Side-chain swaps in a minibinder against an actinomycete AAA family ATPase

The binder covered a mostly helical surface of an AAA family ATPase from Actinomycetes, where leucines, a proline and aromatic rings lay among small and charged residues. The target sequence may represent one domain of the protein. Nothing was tested at the bench, so all structures and effects on binding are model predictions.

Target sequence: MSGHLTLTGRRTLVVEGCDGVGKTTLATRLAQDHGFTFVHSPRTPDHLDLAGRYRELLDRPGLLVLDRCFLSELVYGPLLRGRSRITWAQAIDLAEAVVARDGAFLHLTAPPTVIQQRLHQRDGQSAELAEVTALVASYQRVFDALASYCPVETIDTTSTGLPPARQASPVPQQTPPRAH

Starting binder sequence: MRRHKSRRQRSFEAAMARAGAFADLRRRMSRALNEMEAAGVSAEAFEDALGDIGEDIREENGSDEDIEVVIRKKSRPFLRQFRERMRRRRRRR

The two are predicted to dock like this:
Amino acid sequence: MSGHLTLTGRRTLVVEGCDGVGKTTLATRLAQDHGFTFVHSPRTPDHLDLAGRYRELLDRPGLLVLDRCFLSELVYGPLLRGRSRITWAQAIDLAEAVVARDGAFLHLTAPPTVIQQRLHQRDGQSAELAEVTALVASYQRVFDALASYCPVETIDTTSTGLPPARQASPVPQQTPPRAH
Amino acid sequence: MRRHKSRRQRSFEAAMARAGAFADLRRRMSRALNEMEAAGVSAEAFEDALGDIGEDIREENGSDEDIEVVIRKKSRPFLRQFRERMRRRRRRR
């Protein structure tokens, strides 16, 4: 019973979801098994144009799989820096750019308790269940808002056994948690 | 009471309320699409309904650049889909 969204014909896949849900693991498998080029989210200082950096990335040729994208800024920007560096208008324009490349979003989700366990096993610390629950819900809201603009496939990673890979540390190396 | 620590939480909660409003906008437009197609109304009537839904969202959430852009851009695919469905209905037996 699959067939809502397939990899056939897709030139761009954007893997999104909260930390601990299995994004990097899936993106790595797509690159290894299906010929996608693995793309890291651009590292962009706060004073530079993050939306512009994503647009440049989407101009690259070939099959691309993005491990996280501009949608994570809509979620984590407010939490980590008090605001998103990308507006909804920009996010919709970028989502349309993904579609123009025959792209789709892969929305990874899992029960918050499962994600909490995975993060504990990976990091040795327990994330607060309430925080994980809020992050899971926030991605659901973002994707619910985007559903009419772009193809979205929701993947429940509980049963797939996709543990979180040690990501290139979307957090550790950029976490001089300097928030003001 | 809570000063600096709650600033980021307030920002996060506001951002999620905004995402929720846009998700609600989509759901309302999707419901209108299904109901009004079934009722056989004109594309013009459906477009007016999309406008009414957009106005409700502005009243509930205020108006700014993002809200205006989202309402406009979200309306286009629903209107296109409505017209496509009406063409298919006219071809059915």

Helix 1 of the 93-residue binder ran from target L79 and G82 past W88 and R141 to D144, while helix 3 faced target W88, I92, S148 and Y149. Each variant was made from the baseline, meaning the best design so far, and compared with it. Swaps always refer to binder residues.

1. R26F underperformed the starting design in silico by a wide margin. In helix 1, R26 had hydrogen-bonded to the backbone of target D144 and rested against A147 and S148. Phenylalanine cannot donate that bond, a plausible reason for the drop, although the model found no reliable placement for the variant. The starting design remained the baseline.

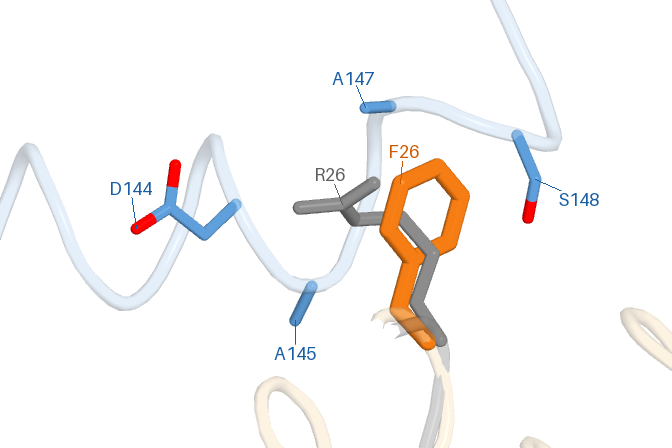
R26F beside target D144, A145, A147 and S148, with the old side chain gray, the new one orange and target residues blue. Here and below, any dashes link polar atoms that lie close in one sampled model; a bond that most other predictions lack is treated as absent in the text.

2. F22E/R26H/D66Y fell far short of the baseline in silico and was dropped. Binder F22 in helix 1 and D66 in helix 3 had both touched target W88, and D66 had also hydrogen-bonded to the backbone of W88 and A89. The swaps replaced a ring with a charge, a compact carboxylate with a bulky ring, and the arginine that reached target D144 with histidine. Any could have contributed, and the new contacts were unresolved.

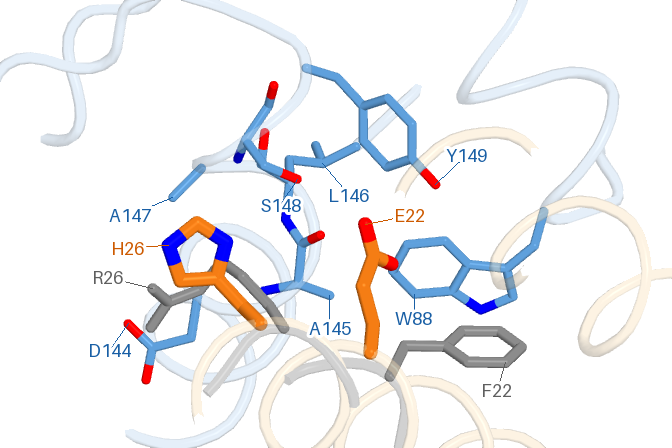
R26H and F22E with target W88 and the stretch from D144 to Y149.

3. A15K/A23G/V69L underperformed heavily in silico and was set aside without a dependable model of the complex. In helix 1, A15 had sat against target P78 and A23 against D144 and A145; in helix 3, V69 had met target A89. Lysine and leucine may have crowded these spots, while glycine removes a methyl group and tends to loosen helices.

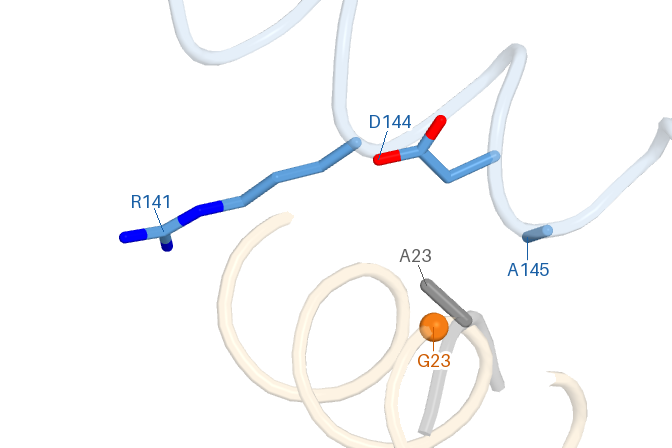
A23G near target R141, D144 and A145.

4. With K74E/F78D, in silico performance dropped sharply, and the baseline stood. Binder K74 had hydrogen-bonded to target A145, S148 and Y149, and binder F78 had leaned on S148. The variant could not be placed with confidence. Carboxylates in this part of helix 3 may have been a poor match for the nearby backbone carbonyls and the acidic target E96.

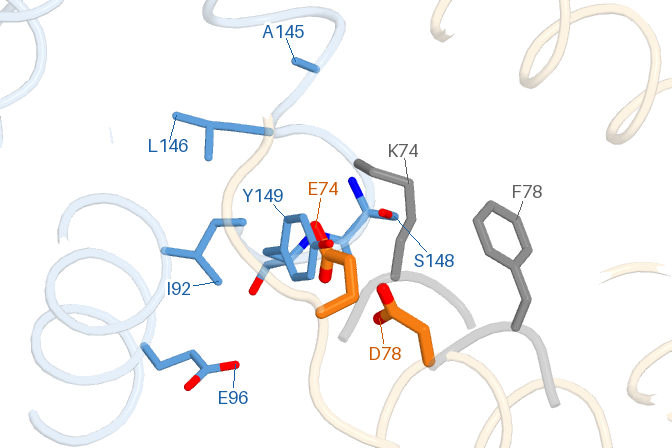
K74E and F78D with target I92, E96, A145, S148 and Y149.

5. R8L/R26Y/V70L strongly underperformed in silico and was not kept. Early in helix 1, R8 had lain along target L79 and L80, and V70 in helix 3 had touched target I92. Leucine looks reasonable beside such nonpolar partners, but it came with another ring in place of R26, which had bonded to target D144. With the binding mode uncertain, the leucines could not be judged separately.

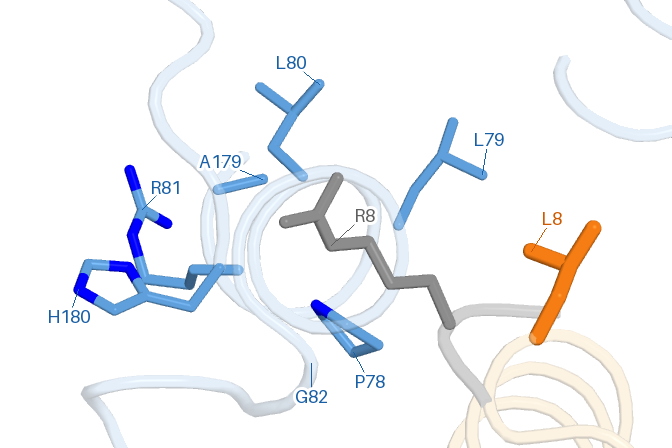
R8L beside target P78, L79, L80, R81 and G82.

6. F12W/A23M also landed far below the baseline in silico and was discarded. Binder F12 had nestled among target L79, L135 and S138, and binder A23 had lain close to D144 and A145. Both swaps added bulk to the contact face of helix 1. Crowding was a possible explanation, though no trustworthy complex emerged to show it.

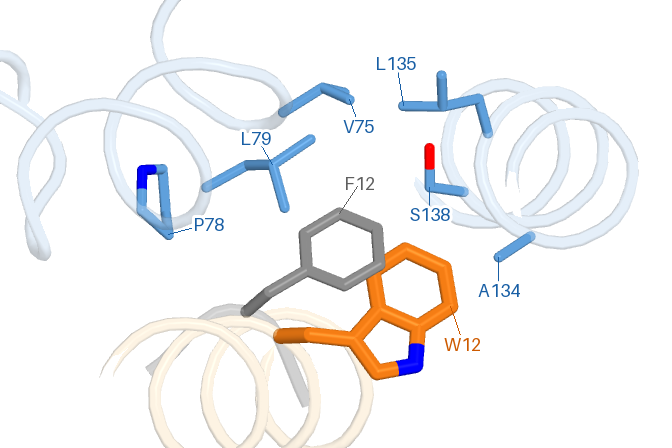
F12W among target V75, P78, L79, A134, L135 and S138.

7. A19M/V70L underperformed in silico by a large margin, leaving the baseline unchanged. The methyl group of binder A19 had fitted against target W88, R141 and V142, and binder V70 against I92. Longer side chains might have held the helices away from the surface despite their suitable nonpolar chemistry, but their positions could not be established.

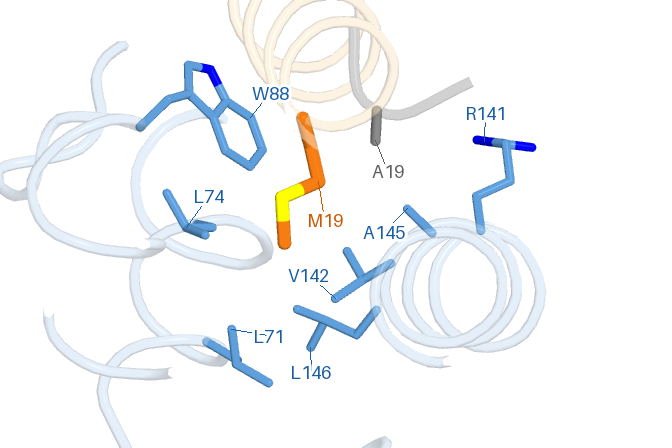
A19M with target L74, W88, R141, V142 and A145.

8. P77H outperformed the starting design in silico and became the baseline. Proline in helix 3 had only grazed target S148, whereas histidine lay against Y149. Across the interface, binder F12 gained contact with target A134, and binder M16 with A137. The gain belonged to this lone swap and may have reflected both the new ring contact and the removal of a proline, which disrupts helical hydrogen bonding.

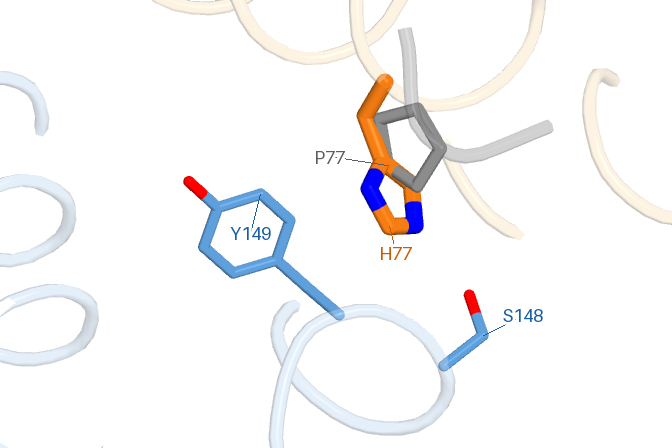
P77H beside target S148 and Y149.

9. F12I/A15N badly underperformed the new baseline in silico and went no further. Binder F12 had touched target L79, A134, L135 and S138, with binder A15 next to P78. Isoleucine lacks the reach and flat face of phenylalanine, and asparagine brings a polar amide to a nonpolar contact. Either might have unsettled helix 1; the model gave no firm arrangement.

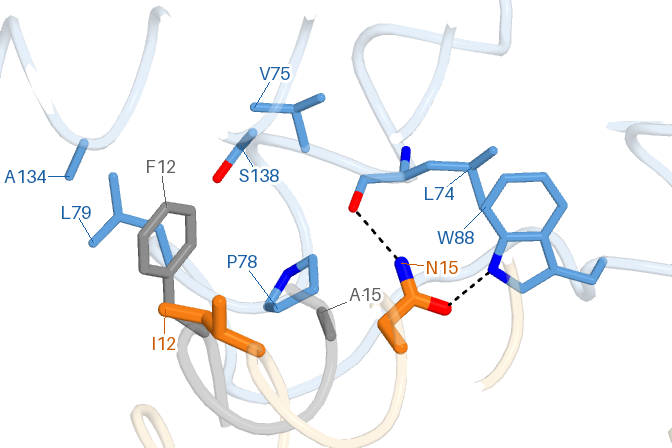
F12I and A15N with target P78, L79, W88, A134 and S138.

10. For A17K/D66Y/K74W, the result was a steep decline in silico, and the baseline held. Binder A17 in helix 1 had only brushed target R141, so lysine risked bringing like charges together. In helix 3, large rings replaced D66, which had bonded to the backbone of target W88 and A89, and K74, which had bonded to that of A145. D66Y had now appeared in two poor variants, but never alone, and this complex too was unresolved.

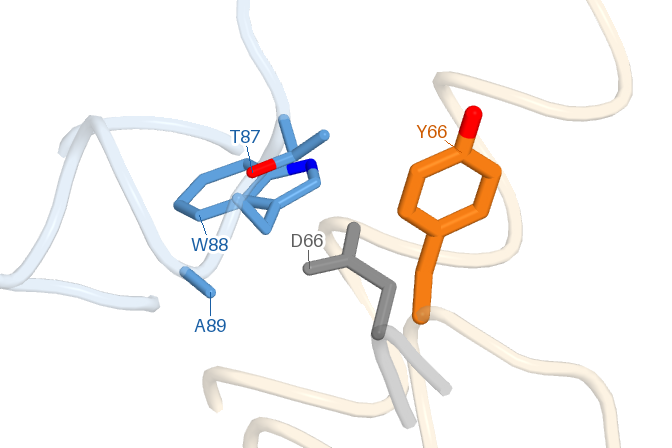
D66Y beside target T87, W88 and A89.

11. R7N/F22N was dropped after greatly underperforming in silico. Binder R7 had made only glancing contact with target R81 and G82, while binder F22 had rested on W88. Losing that aromatic pairing seemed the likelier cause, consistent with the variant containing F22E. Neither swap was isolated, however, and the model did not settle on a placement.

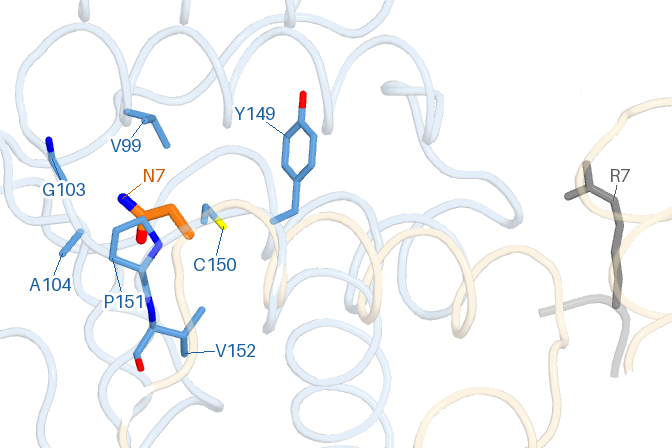
R7N shown with target V99, G103, A104 and Y149 to V152.

12. M16D/R26N/D66E outperformed the baseline in silico, and all three swaps were carried forward. Binder M16 had lain across target A137, S138 and R141; aspartate instead formed a salt bridge with R141 and a hydrogen bond with S138, complementing their chemistry. Binder N26 kept the hydrogen bond to the target D144 backbone and touched A145 in place of A147 and S148, so this bond did not require arginine. Binder E66 retained the backbone bond to target W88 but lost T87 and A89, and binder V69 slipped from A89. The salt bridge was an appealing explanation, but the gain belonged to the combination.

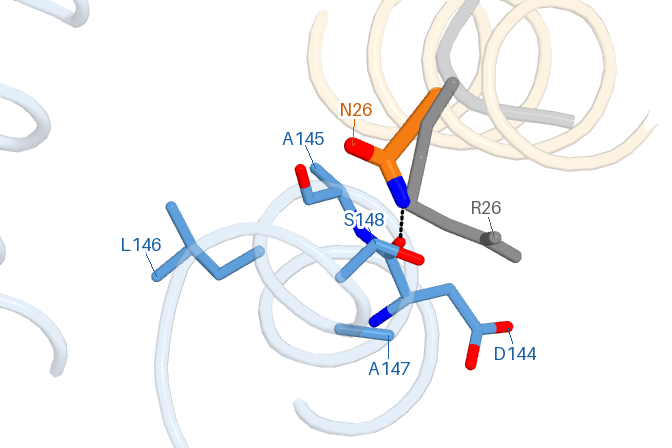
R26N beside target D144, A145, L146, A147 and S148.

13. V69E/K74F outperformed that design in silico and replaced it as the baseline. Binder E69 made a contact with target A89 that valine had nearly lost. Binder F74 gave up lysine's hydrogen bond to the target A145 backbone and settled against I92 and Y149, natural partners for a nonpolar ring. Binder K73 also gained a backbone hydrogen bond with target Y149, and binder H77 a hydrogen bond with S148. Together the swaps appeared to seat helix 3 more closely.

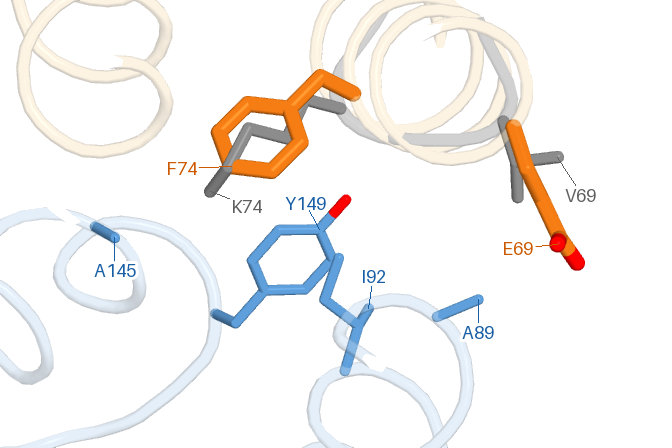
K74F and V69E with target A89, I92, A145 and Y149.

14. A19S/F74Q/F78P underperformed in silico and was not adopted. Binder S19 only skimmed target W88 and R141, where alanine had made solid contact. Binder Q74 touched target I92 and bonded to the A145 backbone but lost Y149, while binder P78 had no steady partner in place of phenylalanine's contact with S148. The bond from binder K73 to target Y149 and the contacts from binder H77 to S148 also vanished, perhaps because proline or the loss of rings disturbed helix 3.

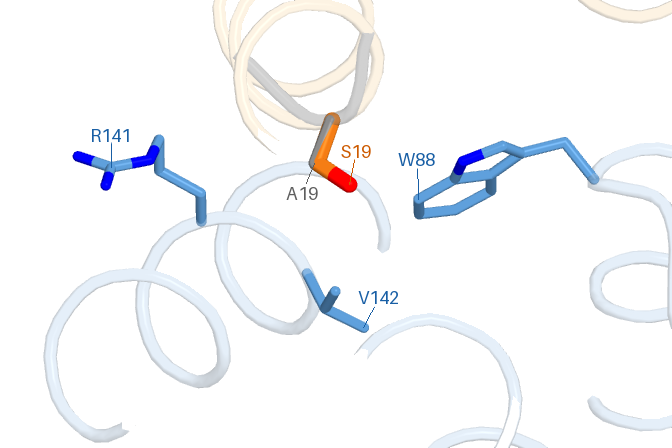
A19S beside target W88, R141 and V142.

15. N26A/S30N/F74W underperformed in silico, so the baseline stayed. Binder N26 had by then been hydrogen-bonding to target S148 as well as the D144 backbone; alanine kept only the contact with A145. Further along helix 1, N30 reached target S148, which serine had scarcely met. Binder W74 touched target A145 in addition to I92 and Y149, yet binder K73 lost its bond to Y149 and H77 lost its hold on S148. The larger ring may have displaced those neighbors, though the missing bonds at position 26 could equally explain the decline.

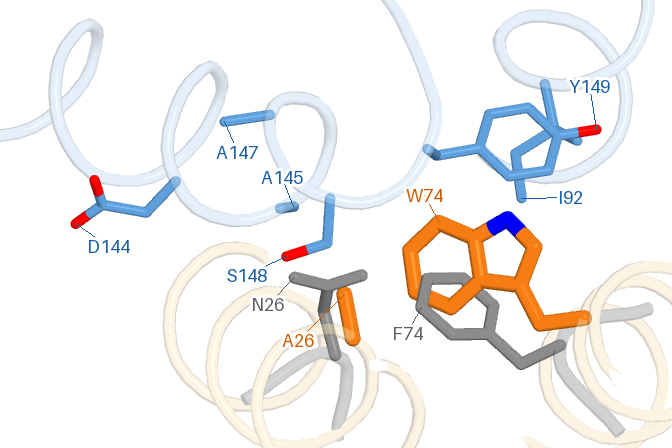
F74W and N26A with target I92, D144, A145, S148 and Y149.

The best design was variant 13, which carried M16D/R26N/D66E/V69E/K74F/P77H. It far outperformed the starting design in silico, and its interface was predicted with confidence.

Final binder sequence: MRRHKSRRQRSFEAADARAGAFADLNRRMSRALNEMEAAGVSAEAFEDALGDIGEDIREENGSDEEIEEVIRKFSRHFLRQFRERMRRRRRRR

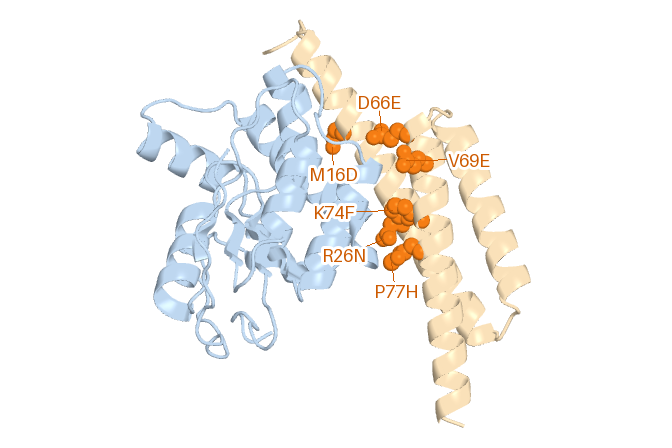
The final complex, with the target pale blue, the binder pale orange and the side chains that differ from the start as orange spheres.

On helix 1, the predictions favored phenylalanine at binder positions 12 and 22, against target L79 and L135 and against W88 respectively, with alanines at the close approaches of 15, 19 and 23. Polar partners completed this face: binder R8 and S11 bonded to the backbone of target L80 and G82, D16 paired with target S138 and R141, and N26 with D144 and S148.

On helix 3, they favored an acid at binder position 66 for the target W88 backbone, E69 beside target A89, and V70 and F74 against target I92. Binder K73 formed a salt bridge with target D93, while H77, supported by F78 and Q81, engaged the target's S148 and Y149 patch. The predictions argued against rings at binder positions 26 and 66, replacing the close-fitting alanines or the phenylalanines, and proline at 77 or 78. Apart from R26F and P77H, these preferences rested on combined swaps or on contacts in the models, so individual contributions remained uncertain.